The target is a DUF3168 domain-containing protein from Moraxella, possibly a single domain of it: MNLGQQLYPILSPLVGGRVFPMQRWEGADSANPYIIYSKVSSIPDNTMDGFSGHEYVRVQIDIYHEDYDELDALAIQVIDAISTGIPLSEFLNRQELPDDDTGLYRQSMDWQLWTST

The starting antibody Fv, numbered sequentially along each chain, is: VH: EVQLVESGGGLVQPGGSLRLSCAASGFTFSSYLMHWVRQAPGKGLEWVASIYGLGGLTSYADSVKGRFTISADTSKNTAYLQMNSLRAEDTAVYYCARAELYYDDDDDVHDYLDYWGQGTLVTVSS VL: DIQMTQSPSSLSASVGDRVTITCRASQSIGIYLAWYQQKPGKAPKLLIYSASNLQSGVPSRFSGSRSGTDFTLTISSLQPEDFATYYCQQGNGFGTFGQGTKVEIK

This is the structural model for those sequences.
């Protein structure tokens, strides 16, 4: 099961299905808020008996919203959704990245997930 | 065989409450996004609410937000739609539907409604 | 919000006719559009997902296509069981539906 198959069901209710890999494509649903997930790195989980069928995946989750306070509320919901929806998930950090150019505010989060391939 | 069976519809007065059930069989309810979609008599389809079966968050259409609550009981493989403060415009056949995941790339995932129940009629009338 | 405009609202056709139904999105939605068929007194049935992909078990006379924000459902040779109302849904399972196109026997 790939990363998108794990994240989409648990995150899509928060943003009306606006969950995208890497970036929001030209031509994609342009409404807000939306979520971007990015696979930063992947390390196989190897055991004394070989590859376990799982990977340790470093994932960046970016959340975009037109409203600063609603963005913070959404971020808390995302943290809760991933923590409860993905076993052994580790929330590593988050950062606020306001964007004056577009009127969209951004929070970026780092996660480590243990996922099956 | 995948089946969804709605129940709990009926006649109710404005301001009243009603609870709909969607009993699922042939699949594990908790592994799917589930949606409620309604259809007023002689009208089109309107998305109402969604839930991811296990520990997921809920989403609501603006027209029902604050009045309807979607929930799930995974031990009974059943979704619920609690409808409060009902209005005449809530009169409709209510369907529950299962969402299946579809891909155009390895990472670009979306859902569409691959199985629907038979629907249950809710009539809100004085 | 994204609005979906279906056209026509209704049409009359004979068995064997080629039928074309259009949905237009008010803004870009990529390829993410589904088509559903609904017969009177029945629940909708998924026909097409991601604009052009046939759902399992759907006859090959159904096809979907996209040009920009215009999406088309085509029935190449209409059969008696195809008289129904057809709906598009934008984006995903949370998406809004078009108002429907009723296909009637001529």
């Amino acid at each position: 099961m790939n990363l998108g198959q794990q994240l989409y069901p648990i995150l899509s209710p928060l943003v009306g299905g606006r969950v995208f890999p890497m970036q929001r494509w030209e031509g994609a649903d342009s409404a807000n808020p939306y979520i971007i997930y990015s696979k930063v790195s992947s390390i196989p989980d190897n055991t004394m008996d070989g590859f376990s069928g799982h990977e340790y995946v470093r994932v960046q989750i970016d959340i975009y919203h037109e409203d600063y306070d609603e963005l913070d509320a959404l971020a808390i919901q995302v943290i809760d959704a991933i923590s409860t929806g993905i076993p052994l998930s580790e929330f590593l950090n988050r950062q606020e990245l306001p964007d004056d150019d577009t009127g969209l505010y951004r929070q970026s989060m780092d996660w480590q997930l243990w996922t099956s391939t | 065989e995948v089946q969804l069976v709605e129940s709990g519809g009926g006649l109710v007065q404005p301001g009243g409450s009603l609870r709909l059930s969607c009993a699922a069989s042939g699949f594990t309810f908790s592994s799917y996004l589930m949606h409620w979609v309604r259809q007023a008599p002689g009208k089109g389809l309107e998305w109402v609410a969604s839930i991811y079966g296990l520990g997921g968050l809920t989403s609501y259409a603006d027209s029902v937000k604050g009045r309807f609550t979607i929930s799930a009981d995974t031990s009974k493989n059943t979704a619920y739609l609690q409808m409060n403060s009902l209005r005449a415009e809530d009169t409709a056949v209510y369907y529950c539907a299962r969402a299946e995941l579809y891909y155009d790339d390895d990472d670009d995932v979306h859902d569409y409604l691959d199985y629907w129940g038979q629907g249950t009629l809710v009539t809100v009338s004085s | 919000d994204i609005q979906m405009t279906q056209s026509p609202s209704s049409l009359s056709a004979s068995v064997g006719d080629r039928v074309t139904i259009t949905c237009r999105a008010s803004q870009s939605i990529g390829i993410y559009l589904a088509w559903y068929q609904q017969k009177p007194g029945k629940a909708p049935k998924l026909l097409i997902y991601s604009a052009s992909n046939l759902q399992s078990g759907v006859p090959s006379r159904f096809s979907g296509s996209r040009s920009g924000t215009d999406f088309t459902l085509t029935i190449s040779s209409l059969q008696p069981e195809d008289f129904a109302t057809y709906y598009c849904q934008q984006g995903n399972g949370f998406g809004t539906f078009g108002q429907g196109t009723k296909v009637e026997i001529k």

All structures and binding outcomes here come from computation, and none has been measured.

Round 1 pairs VH G53A with VH Y103L, and predicted binding is enhanced. In CDR-H3, tyrosine 103 lies against target Q5 and hydrogen-bonds to it, whereas leucine rests on target N2. Position 53 makes no lasting contact either way. Hydrogen bonds from VH D107 to target Y37 and from VL S28 to target G27 disappear, so the contacts do not readily explain the gain. Both mutations enter the incumbent.

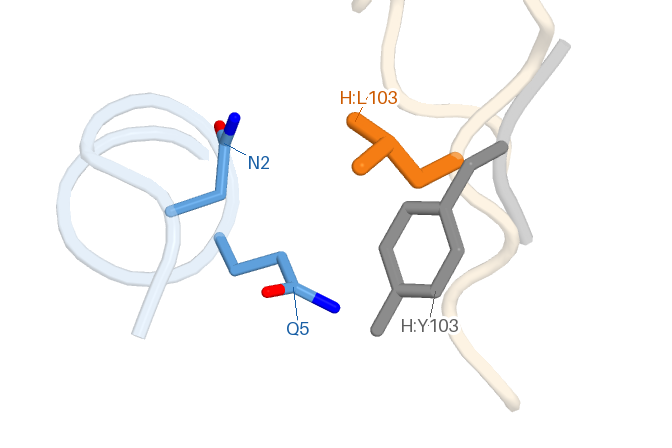
VH Y103L beside target N2 and Q5, with the old side chain gray, the new one orange and target residues blue. Here and below, any dashes link polar atoms that lie close in one sampled model; the text follows the consensus of the predictions, so the two can differ.

In round 2, VH L103K with VL F94I leaves the Fv a far weaker predicted binder. Lysine only grazes target N2. In CDR-L3, phenylalanine 94 covers target S12, P13, G16 and G17, while isoleucine reaches only G16. Lost nonpolar packing at either site plausibly outweighs new hydrogen bonds from VL S28 to the target backbone.

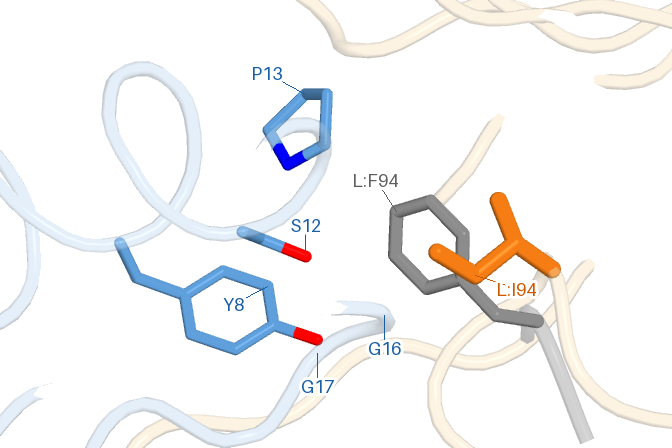
VL F94I with target Y8, S12, P13, G16 and G17.

Round 3 introduces VH D107N; relative to the incumbent, computed binding is essentially unchanged. Both residues merely brush target N2, P21 and Y37, suggesting that the negative charge contributes little. The incumbent keeps aspartate.

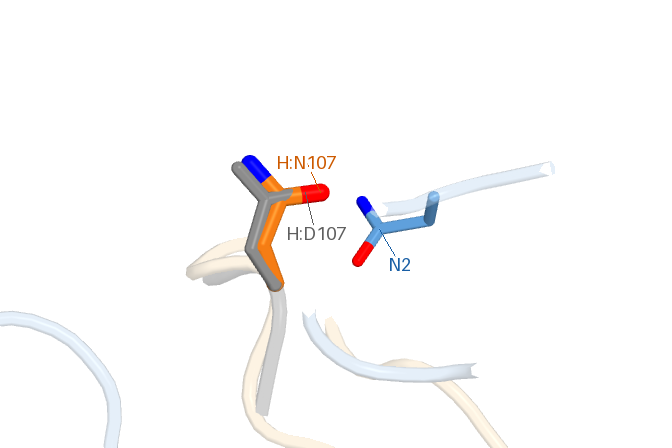
VH D107N with target N2.

Upon VL Y32K in round 4, the complex is predicted to form more readily. The CDR-L1 tyrosine rests against target W25, whereas lysine just skims target F20. The VH D107 and VL S28 hydrogen bonds lost in round 1 return, so removing the ring may let the nearby loops settle better. The mutation is carried forward.

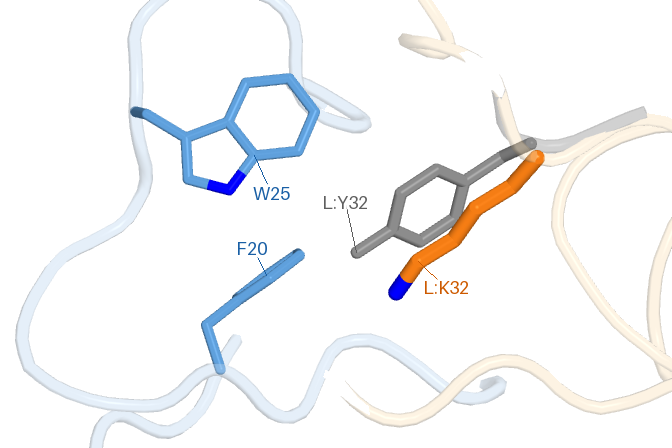
VL Y32K with target F20 and W25.

Round 5 combines VH G55N, VH L101H and VL K32V, and predicted binding is greatly diminished. The variant cannot be placed reliably on the target, so its contacts are unknown. In the incumbent, VH L101 sits against target Y8 and P9, a helical patch that may suit leucine better than the more polar histidine. VH G55 and VL K32 touch target T84 and F20 only lightly, but their replacement could also contribute.

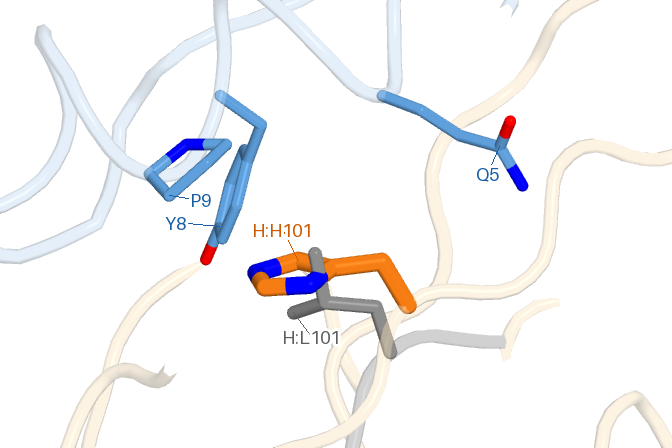
VH L101H with target Q5, Y8 and P9.

In round 6, VH S59A, VL G30S and VL F94V together yield a much weaker predicted binder. Alanine 59 still touches target P13 but cannot hydrogen-bond to its backbone, and position 30 loses its backbone bond to target G27. Valine 94, like isoleucine earlier, contacts only target G16, although VL N92 now meets target G17. The repeated pattern suggests that this surface needs the broad aromatic ring, though neither round isolates it.

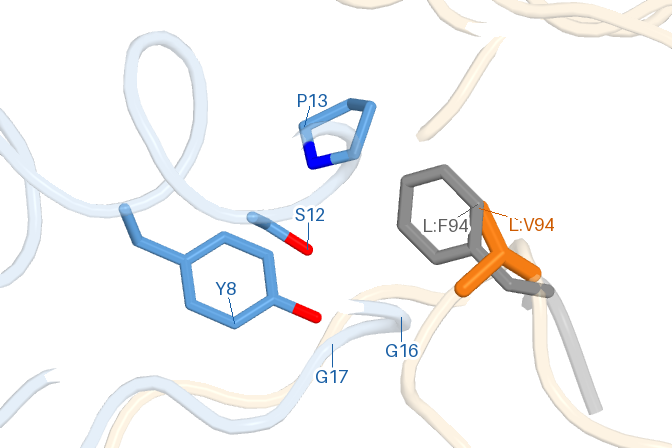
VL F94V with target Y8, S12, P13, G16 and G17.

For VH A53T, VL I29T and VL G30S in round 7, modelled binding stays about level with the incumbent. Position 53 still has no stable contact. VL T29 gains a backbone hydrogen bond to target G27, and VL S30 preserves the one glycine makes. Such main-chain pairing can accommodate different side chains, so G30S need not be the cause of the round 6 loss. None of these mutations is retained.

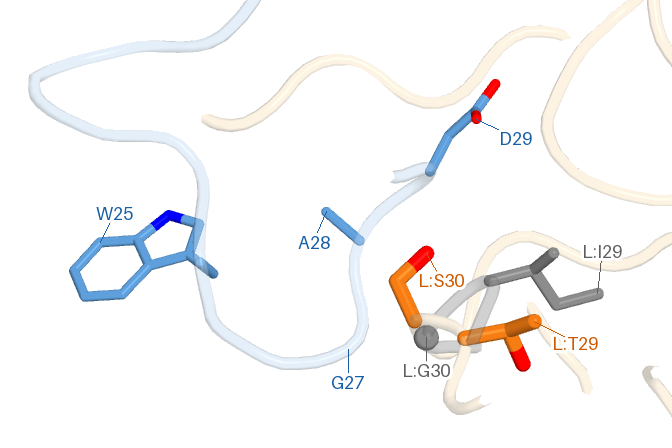
VL G30S and I29T with target W25, G27, A28 and D29.

With VH S59T in round 8, the complex is expected to form about as readily. Threonine stays against target P13 but lacks serine's hydrogen bond to the backbone. That bond therefore appears dispensable, which points further toward VL F94V in round 6. The incumbent keeps serine.

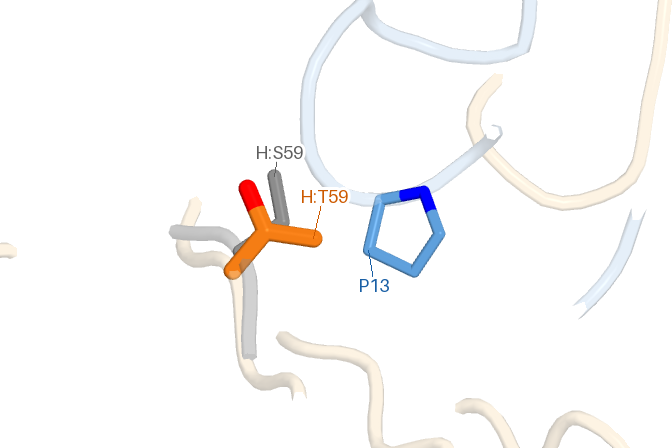
VH S59T with target P13.

Round 9 brings VH L57K, L103Y and V109T, and predicted binding falls sharply. No dependable binding orientation emerges. In the incumbent, VH L57 contacts target P13, L14 and A81, VH V109 contacts target G4 and Y8, and VH L103 contacts target N2. Placing a charge and a hydroxyl against the first two, largely nonpolar patches is a likely cost. Tyrosine 103 is compatible with the starting complex, making it a less likely sole cause.

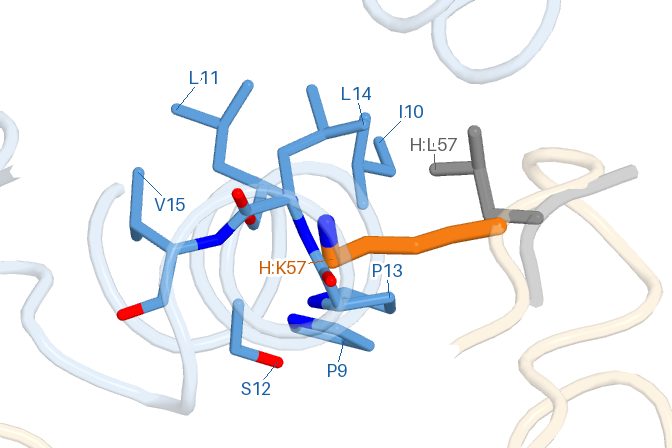
VH L57K, superposed on the incumbent's pose, with target P9, I10, L11, S12, P13, L14 and V15.

In round 10, VH L33Q, VH D106E and VL S28P leave an about equally good predicted binder. Glutamine 33 exchanges leucine's contact with target Y8 for packing against target P9 and hydrogen bonds to the P9 backbone and S12. Position 106 remains marginal to target P21. Proline 28 stays against target G27 without hydrogen-bonding, and the bond from VH D107 to target Y37 is lost. Gains and losses may cancel, and the incumbent stands.

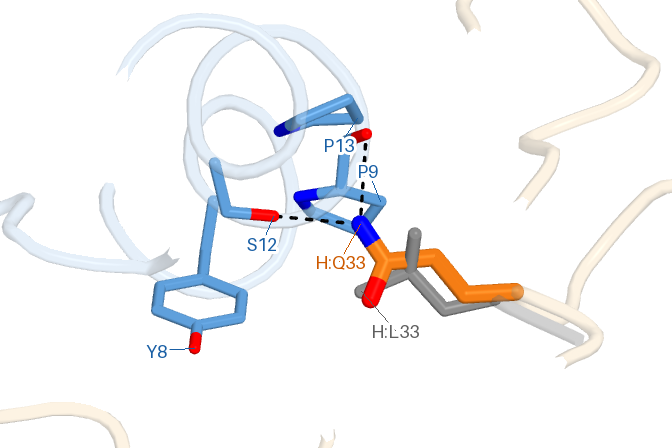
VH L33Q with target Y8, P9, S12 and P13.

Round 11 introduces VH L103V, VH D106S and VL N92R; computed binding deteriorates. Valine 103 touches target N2 and Q5, and serine 106 remains peripheral. Arginine 92 replaces asparagine's hydrogen bond to the target G16 backbone with one to G17 and leans on target F20. VL G30 meanwhile loses its bond to target G27, so the longer side chain may displace CDR-L1, although the cause is not isolated.

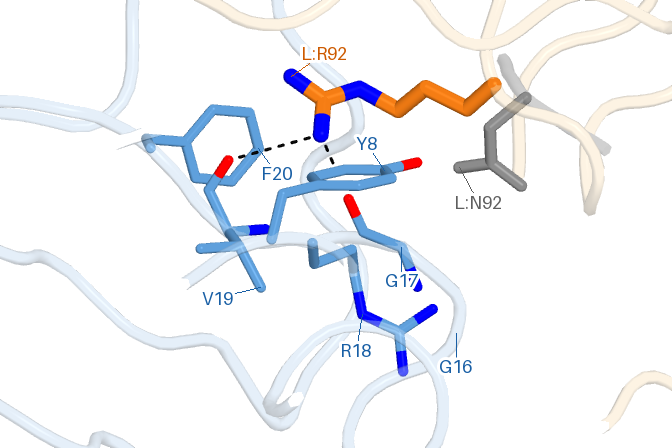
VL N92R with target Y8, G16, G17, R18, V19 and F20.

Upon VH L33F and VL Q27L in round 12, the complex is predicted to form far less readily. Phenylalanine 33 contacts target P9 and P13 instead of Y8, and VH D111 loses its hydrogen bond to target Y8. Leucine 27 cannot reproduce glutamine's hydrogen bond to target S30. Since glutamine is tolerated at VH 33, ring bulk may matter there more than polarity, but either lost bond could contribute.

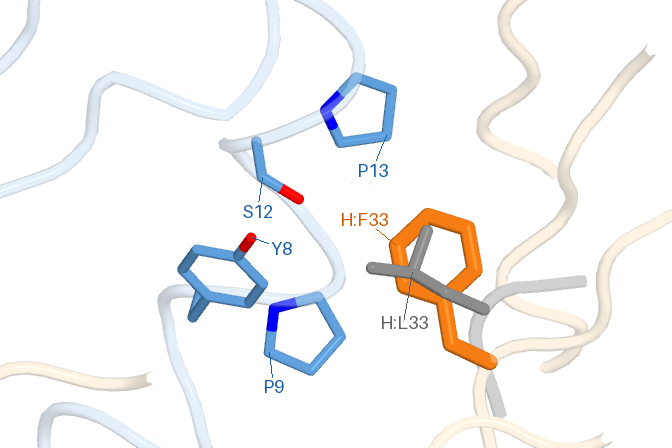
VH L33F with target Y8, P9, S12 and P13.

Round 13 combines VH L57P, VH D114A and VL Q55L, and predicted binding is enhanced. Proline 57 keeps leucine's contacts with target P13 and L14 and trades A81 for I10. Its compact ring may fit this nonpolar patch and stiffen CDR-H2. The other two positions make no lasting target contact, but indirect effects cannot be excluded. The bond from VH D107 to target Y37 is again lost, and all three mutations join the incumbent.

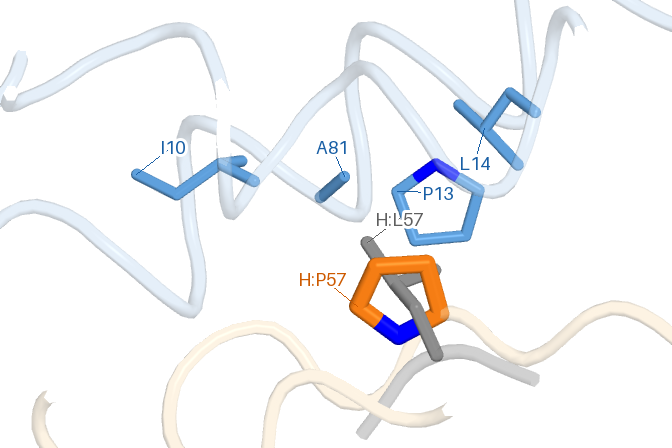
VH L57P with target I10, P13, L14 and A81.

In round 14, VH G56N, VH H110L and VL K32S make the Fv a far weaker predicted binder. None of the new residues contacts the target steadily, and the light touch of VL K32 on target F20 is gone. Hydrogen bonds from VH D111, VL Q27 and VL S28 to target Y8, S30 and G27, respectively, disappear, and VL D1 approaches the like-charged target D29. New contacts from VH L33 to target Y8 and VH D108 to target W25 apparently fail to compensate for what may be a shift in the loops.

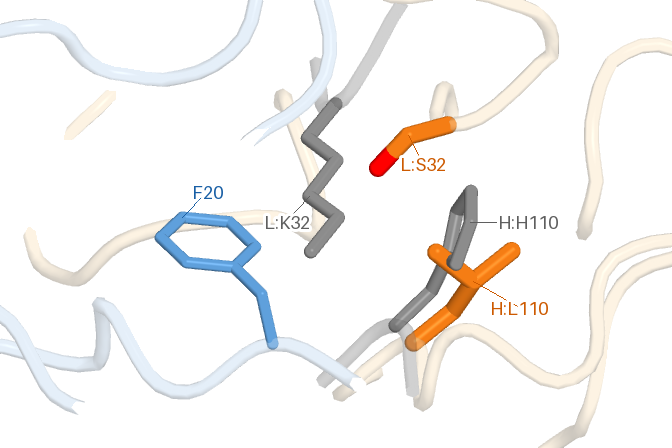
VL K32S and VH H110L with target F20.

The best design is the round 13 variant, carrying VH G53A, L57P, Y103L and D114A with VL Y32K and Q55L. Its predicted binding is far better than that of the starting Fv, and its interface is modelled with moderate confidence.

Its sequence is: VH: EVQLVESGGGLVQPGGSLRLSCAASGFTFSSYLMHWVRQAPGKGLEWVASIYALGGPTSYADSVKGRFTISADTSKNTAYLQMNSLRAEDTAVYYCARAELYLDDDDDVHDYLAYWGQGTLVTVSS VL: DIQMTQSPSSLSASVGDRVTITCRASQSIGIKLAWYQQKPGKAPKLLIYSASNLLSGVPSRFSGSRSGTDFTLTISSLQPEDFATYYCQQGNGFGTFGQGTKVEIK

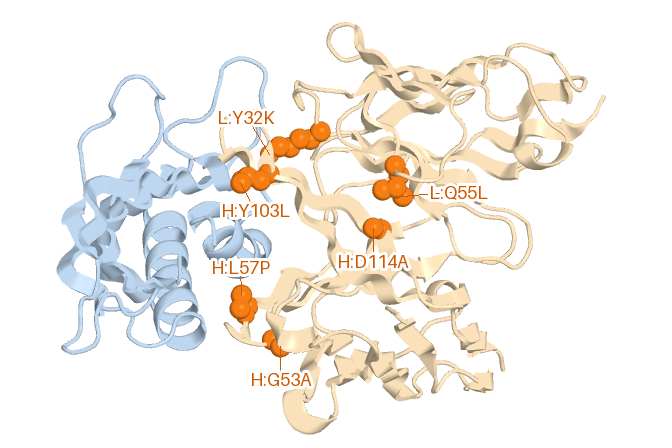
The final complex, with the target pale blue, the binder pale orange and side chains that differ from the start as orange spheres.

The predictions favor nonpolar coverage of the target's helical surface from G4 to L14. Aliphatic residues at VH 101 and 109 flank target Y8, tyrosine at VH 52 and proline at VH 57 cover target I10 and its neighbors, and phenylalanine at VL 94 spans target S12, P13, G16 and G17. Leucine at VH 103 and lysine at VL 32 are preferred to the original tyrosines, with only the latter tested alone. The favored polar contacts join VH D111 to target Y8, VL Q27 to target S30, VL N92 to the target G16 backbone, and the CDR-L1 backbone to target G27. VH 59 accepts serine or threonine, and VH 107 aspartate or asparagine. On the evidence of combined mutations, the predictions disfavor charged or polar residues at VH 57, 101 and 109, lysine at VH 103, smaller side chains at VL 94, added bulk at VH 33 or VL 92, and loss of the hydrogen-bonding side chain at VL 27.